Interviewer: The target is a bacterial DUF7508 domain-containing protein: MQLRLTRPWRDLNEAEVSRLPGQLGVYELADEDGQVIYVGYAGGKSLFGLRSAVQGHIGSTRAARFRYEVNSQYMSRYHELLMLHARDDGDIPELNRATHSRRPSPVG

The starting nanobody is: QVQLQESGGGLVQPGGSLRLSCAASGSISRLYFMGWYRQPPGKQREWVATIDSNGITFYADSVKGRFAISRDNAKNTVYLQMNDLKPEDTAVYYCNALGKRVFSWGQGTQVTVSS

In silico complex, binder last:
């Protein structure tokens, strides 16, 4: 049985993000109401892993909090988390929809 | 609802190739991903590859460079081309579709790579 992330939510700010490990993994962002709005990953040879991946979100969305999981199988975990959200909530998180939705417009 | 029908599994020698197919029907225009997972003998199911609605492909590290996922929109079919097969690729391969109010699996197709 796949599980959601279990670490406590942290405020999405420079102080909390600086404590993130520089390792591969996945993360979630939530708004001020606690709604998960994005699932992300730190993969490949990203500069500082989870720290740099999450840091890029500070101030760029309505995300207020984050949580994370160190995981070298980050792409598998990323897909698993999206499936869990779709199963439990009926859709993937709001910001993930734009990434994976069909985008080509008909030539008009 | 989305129904998935898999085909193309079989027995192959190491270094060989197989092409899996997954024909989708139903509400396929609402999908974010179609893809493949596999369950090796005695192991948990693991992700293999996905293709999103924009045609962007994603692969597990263990199959990068050997497997290729593609889509034929006219046939509503997703393919997994598996090259340079190894004994560790032996598994039941499952097609999966994920979208708004859609979470579907195929029945699975056995791939056996044996010398």
């Amino acid at each position: 049985m796949q599980l959601r992330l279990t670490r406590p939510w942290r405020d999405l700010n420079e102080a909390e993000v600086s404590r993130l490990p520089g390792q591969l993994g996945v993360y979630e962002l939530a708004d001020e109401d606690g709604q998960v709005i994005y699932v992300g990953y730190a993969g490949g040879k990203s500069l500082f892993g989870l720290r740099s991946a999450v840091q890029g979100h500070i101030g760029s969305t309505r995300a207020a909090r984050f949580r994370y999981e160190v995981n070298s199988q980050y792409m598998s975990r990323y897909h698993e988390l999206l499936m869990l959200h779709a199963r439990d909530d009926g859709d993937i998180p709001e910001l993930n929809r734009a990434t994976h939705s069909r985008r080509p417009s008909p030539v008009g | 609802q989305v129904q998935l029908q898999e085909s193309g599994g079989g027995l192959v020698q190491p270094g060989g190739s197989l092409r899996l197919s997954c024909a989708a029907s139903g509400s396929i225009s609402r999908l974010y991903f179609m893809g493949w997972y596999r369950q090796p003998p005695g192991k948990q199911r693991e992700w293999v590859a996905t293709i999103d609605s924009n045609g962007i492909t994603f692969y597990a590290d263990s199959v990068k460079g050997r497997f290729a996922i593609s889509r034929d929109n006219a046939k509503n079919t997703v393919y997994l081309q598996m090259n340079d097969l190894k004994p560790e690729d032996t598994a039941v391969y499952y097609c999966n579709a994920l979208g708004k109010r859609v979470f579907s699996w195929g029945q699975g197709t056995q791939v056996t790579v044996s010398s």

Where do they meet?

Designer: Along a target helical stretch from M75 to R87, the G90–I92 loop, and the segment from R97 to R103. Numbering is sequential along each chain, not an antibody scheme. All structures and binding outcomes here are computed, with no experiment behind them.

Interviewer: Start with D52->P and N54->S in the binder's CDR2.

Designer: D52 hydrogen-bonds to target H100, and N54 to the target backbone at T99, S101 and R103. The design scores far below the start, with no reliable binding mode. Proline cannot replace aspartate's hydrogen bond and may distort the loop, though the two effects aren't separable.

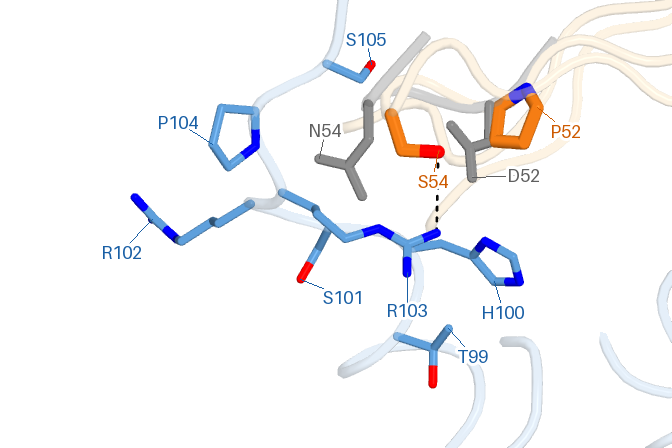
D52->P and N54->S beside target T99–S105, with old side chains gray, new ones orange and target residues blue. Each close-up shows one of several predicted models, with close polar atoms joined by dashes; the text follows the consensus of the predictions, so the two can differ.

Interviewer: What about Y32->N in CDR1?

Designer: Y32 hydrogen-bonds to target D91 and lies against I92, R97 and H100. This falls far below the start, and its placement is uncertain. Asparagine is probably too short to bridge those target segments.

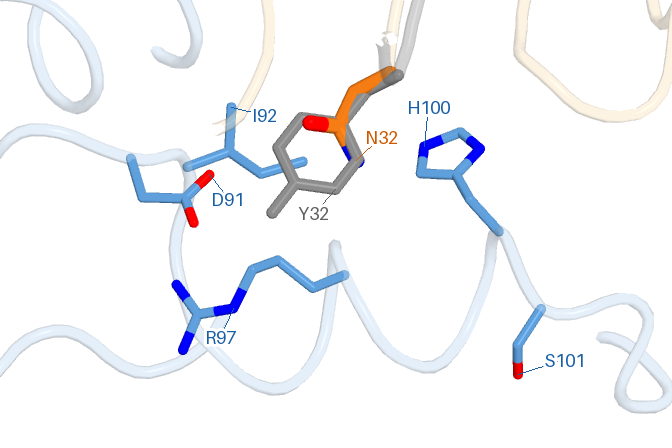
Y32->N near target D91, I92, R97 and H100.

Interviewer: And R101->Y with V102->I in CDR3?

Designer: Binder R101 makes a backbone-to-backbone hydrogen bond with target G90; V102 has no lasting contact. The pair scores above the start and becomes the running best. Y101 keeps the bond and also rests against G90, while I102 stays clear. That packing may help, but neither substitution appears alone.

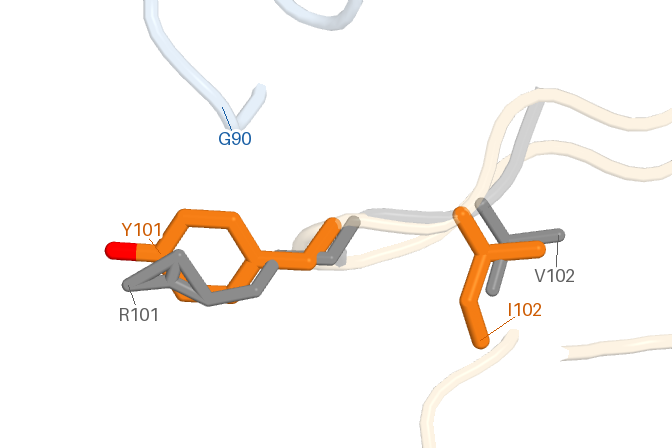
R101->Y and V102->I with target G90.

Interviewer: How does F33->Y fare?

Designer: This CDR1 ring sits against target H79, L82 and H100. The score drops far below the running best, and no dependable complex emerges. The site may have trouble accommodating an extra hydroxyl.

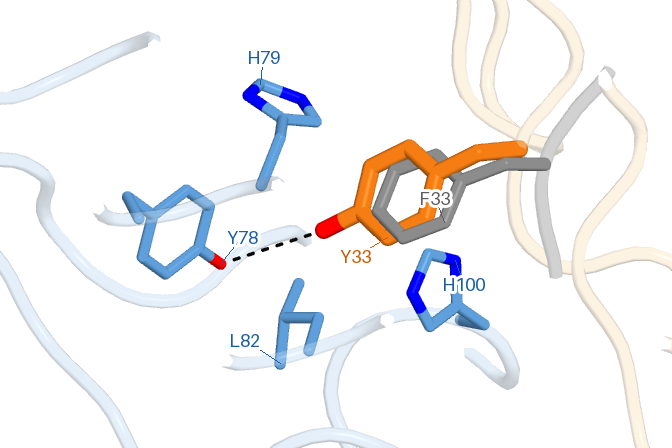
F33->Y among target Y78, H79, L82 and H100.

Interviewer: F58->Q, in CDR2?

Designer: F58 covers target M75, H79 and H100. Glutamine scores below the running best. It touches M75 and hydrogen-bonds to H79 but loses H100, so a polar bond seems a poor trade for the ring's breadth.

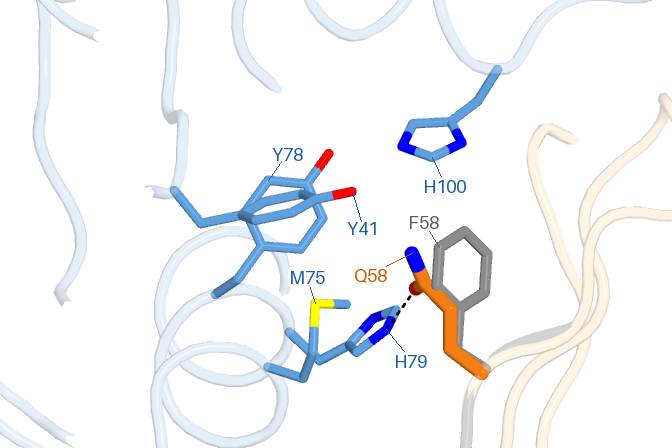
F58->Q near target M75, H79 and H100.

Interviewer: What happens with K100->G in CDR3?

Designer: Binder K100 leans on target D91. The design comes in below the running best. Glycine only grazes G90 and D91, and binder L98 loses target A86. Removing the side chain may also loosen the loop.

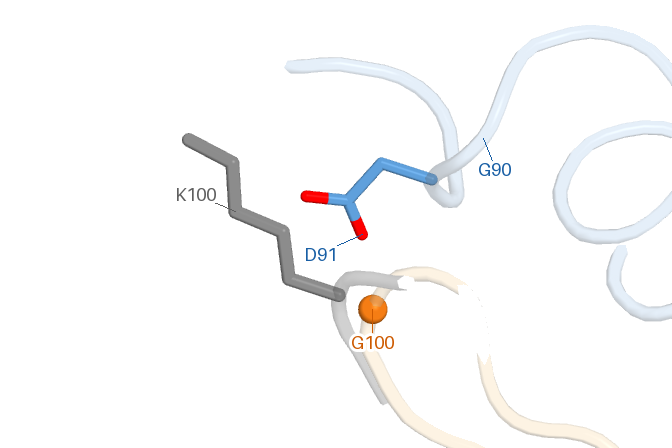
K100->G beside target G90 and D91.

Interviewer: Take F33->Y, D52->S and F58->Y together.

Designer: All three original residues touch target H100, and both rings also meet H79. The combination lands far below the running best. Y33 keeps its packing and hydrogen-bonds to target Y78, but S52 hardly reaches H100 and Y58 retains only M75. F33->Y is costly alone, and the lost contacts may add to that.

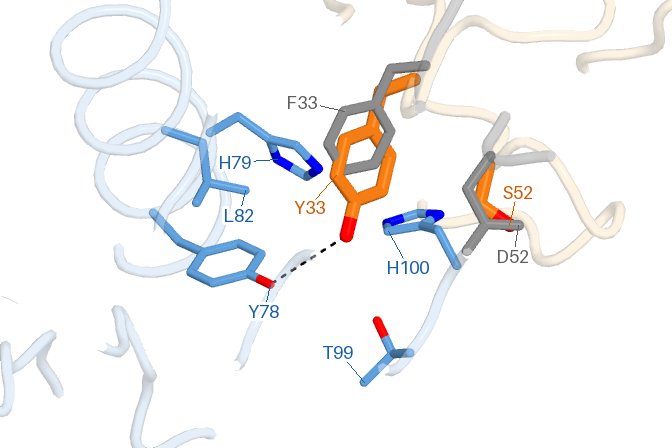
F33->Y and D52->S near target Y78, H79, L82 and H100.

Interviewer: And L98->I in CDR3?

Designer: L98 contacts target M83 and A86. Isoleucine scores above the running best and is carried forward. It touches the same residues, so the contacts don't explain the gain.

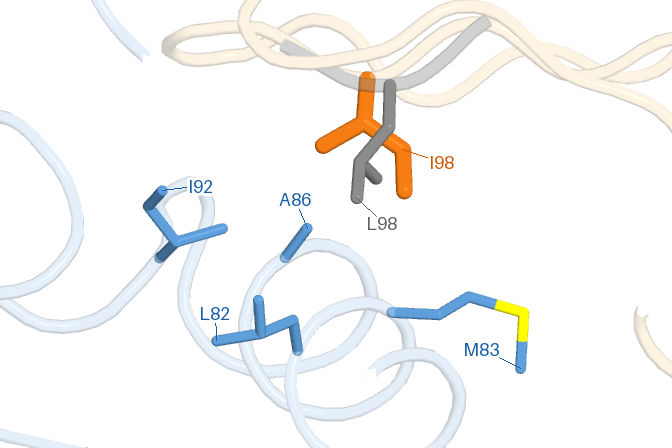
L98->I facing target L82, M83, A86 and I92.

Interviewer: What of L31->K with Y59->L?

Designer: Binder L31 just brushes target H100, and Y59 does the same at M75. The pair scores far below the running best, without a trustworthy docked position. Such faint contacts don't account for it; these residues may support the binder's own loops.

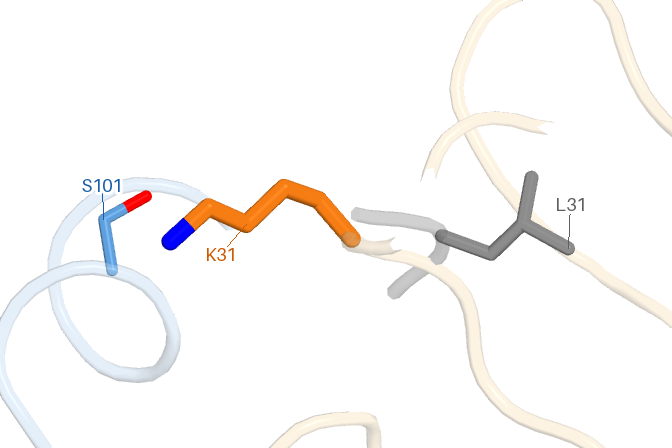
L31->K near target S101.

Interviewer: Now R30->S, F58->M and I98->L.

Designer: Binder R30 has no stable partner, F58 covers target M75, H79 and H100, and I98 meets M83 and A86. This design scores below the running best. S30 stays free and L98 adds L82, but M58 loses H100, and binder D52 and S53 each give up some contact there. Weaker engagement of H100 may contribute.

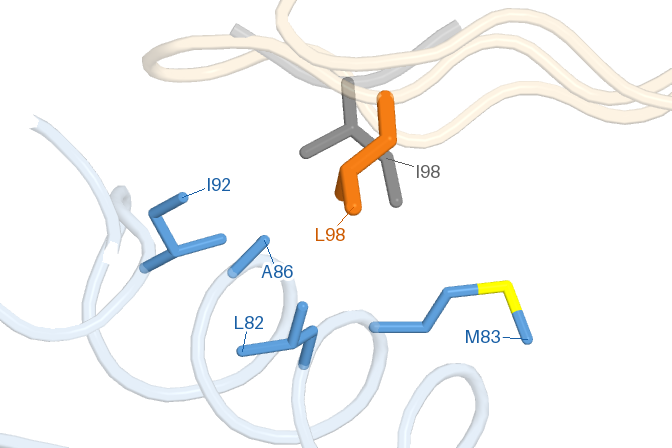
I98->L beside target L82, M83, A86 and I92.

Interviewer: And F58->M alone?

Designer: From that same three-way contact, the result is again below the running best. Methionine keeps target M75 and H79 but misses H100, suggesting that a flexible hydrophobic chain cannot stand in for the flat ring.

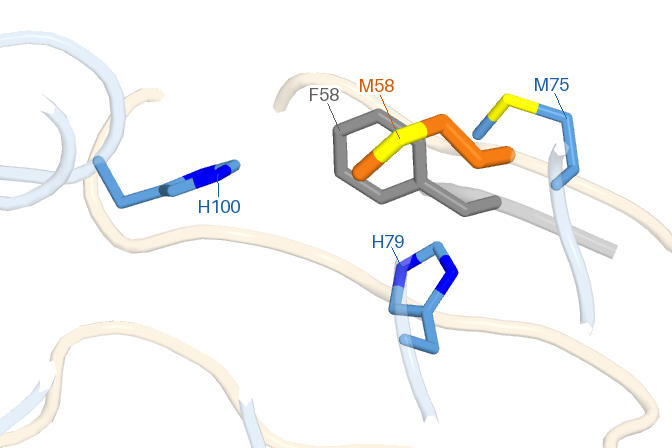
F58->M with target M75, H79 and H100.

Interviewer: R30->S alone?

Designer: R30, in CDR1, makes no persistent target contact. The design scores level with the running best, which stays. Serine makes none either, and the loss of a backbone bond between binder S53 and target H100 has no evident cost.

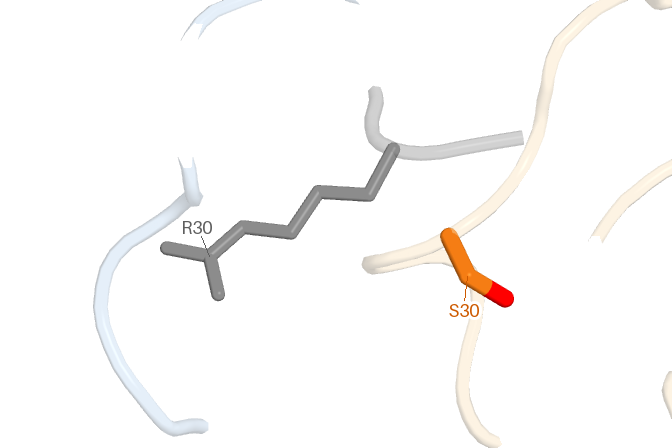
R30->S, with no target residue close enough to draw.

Interviewer: How about F33->Y, Y59->V and I98->Y?

Designer: F33 meets target H79, L82 and H100, Y59 skims M75, and I98 touches M83 and A86. Together they score below the running best. Y33 gains a hydrogen bond to H100, V59 loses contact, and Y98 adds L82 and I92. However, the binder shifts, and its D52 and S53 lose hydrogen bonds to H100. The larger side chains may displace it.

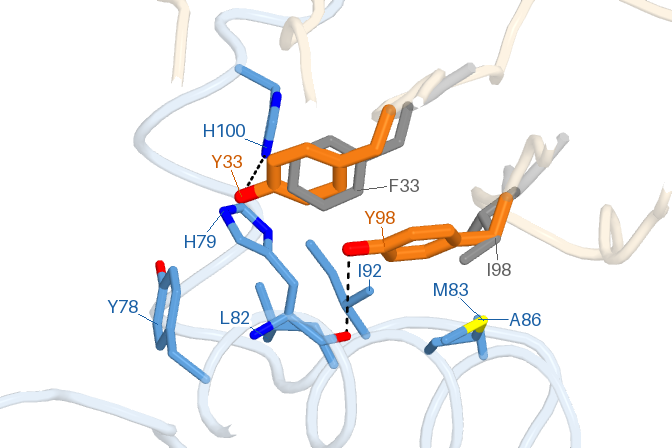
F33->Y and I98->Y near target H79, L82, M83, I92 and H100.

Interviewer: Consider R30->S, I98->L and F103->I.

Designer: R30 is free, I98 meets target M83 and A86, and binder F103 lies on M83 and R87. The set scores above the running best and replaces it. S30 remains free, L98 touches L82 and M83, and I103 covers M83, A86 and R87. The two aliphatic side chains may share the helix surface better, although F103->I is never isolated.

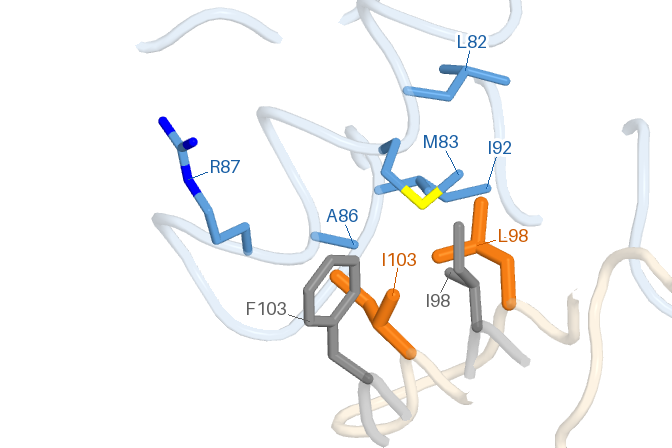
F103->I and I98->L along target L82, M83, A86 and R87.

Interviewer: F33->L, F58->I and K100->R?

Designer: Both rings contact target H79 and H100, while binder K100 rests on D91. The score is far below the running best. R100 forms a salt bridge with D91, but L33 keeps only H100 and I58 only M75. Uncovering H79 plausibly outweighs the new charge pair.

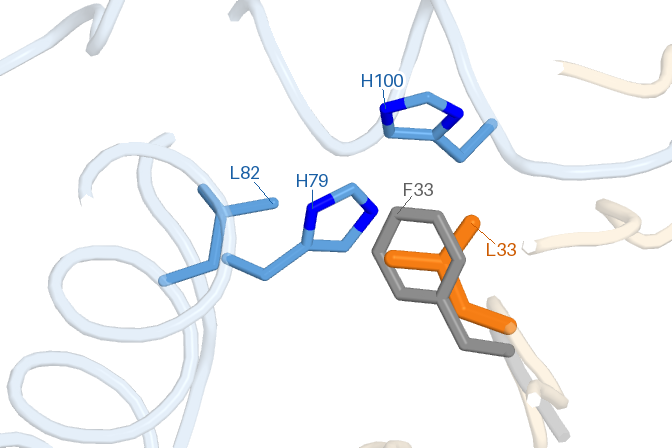
F33->L beside target H79, L82 and H100.

Interviewer: What does L98->Y do?

Designer: L98 now sits against target L82 and M83. Tyrosine puts the design far below the running best. It hydrogen-bonds to H79 and reaches I92, but binder Y37, F58 and I103 lose M83, H79 and A86 respectively. Its bulk probably pushes those neighbors off the helix.

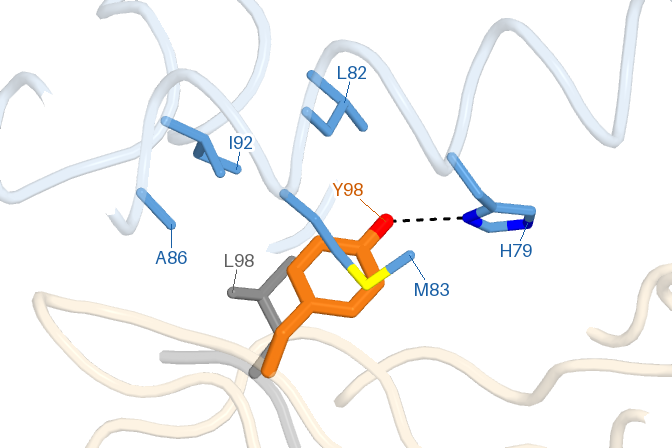
L98->Y among target H79, L82, M83, A86 and I92.

Interviewer: And S53->A, N54->S and Y101->L?

Designer: Binder S53 and N54 hydrogen-bond to the target backbone between T99 and R103, and Y101 holds G90. The design scores about even with the running best, which is retained. A53 makes a backbone bond to H100, S54 has only glancing contacts, and L101 preserves both the bond and the packing at G90. These particular side chains appear replaceable, at least together.

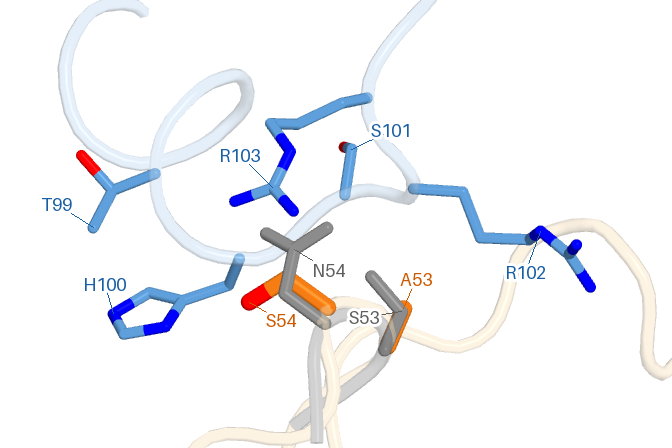
S53->A and N54->S along target T99–R103.

Interviewer: Which design is best overall?

Designer: The one carrying R30->S, R101->Y, V102->I and F103->I, with leucine restored at 98. It scores far above the start, and its predicted interface is confident: QVQLQESGGGLVQPGGSLRLSCAASGSISSLYFMGWYRQPPGKQREWVATIDSNGITFYADSVKGRFAISRDNAKNTVYLQMNDLKPEDTAVYYCNALGKYIISWGQGTQVTVSS

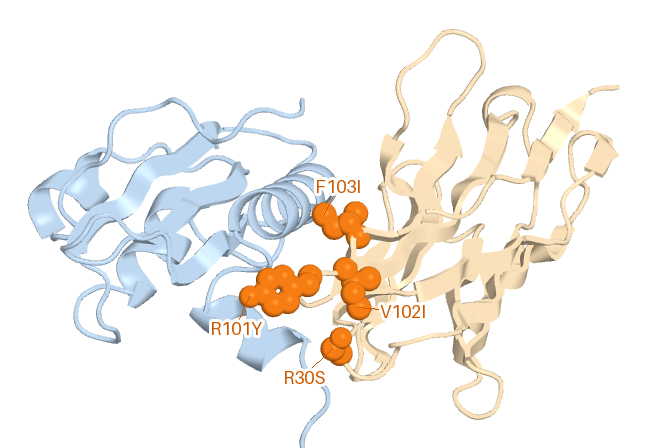
The final complex, target pale blue and binder pale orange, with side chains that differ from the start as orange spheres.

Interviewer: So what does this target want from a binder?

Designer: The predictions favor aromatic cover around target H79 and H100, supplied by phenylalanines at binder positions 33 and 58. They favor Y32 bridging target D91 and H100, and keeping D52's hydrogen bond to H100. Binder framework residues Y37, W47 and W105 also line the helix.

Against target L82 to R87, the preferred designs have leucine or isoleucine at binder 98, and the best has isoleucine at 103. Binder 100 does better with lysine than glycine beside target D91, while 101 bonds to G90 through its backbone and accepts tyrosine or leucine. Positions 30, 53 and 54 look more forgiving.

Avoid tyrosine at 33 or 98, shrinking Y32, and replacing the ring at 58, and be wary of changing 31 and 59 together. In these predictions, a new hydrogen bond or salt bridge does not make up for lost packing on the helix.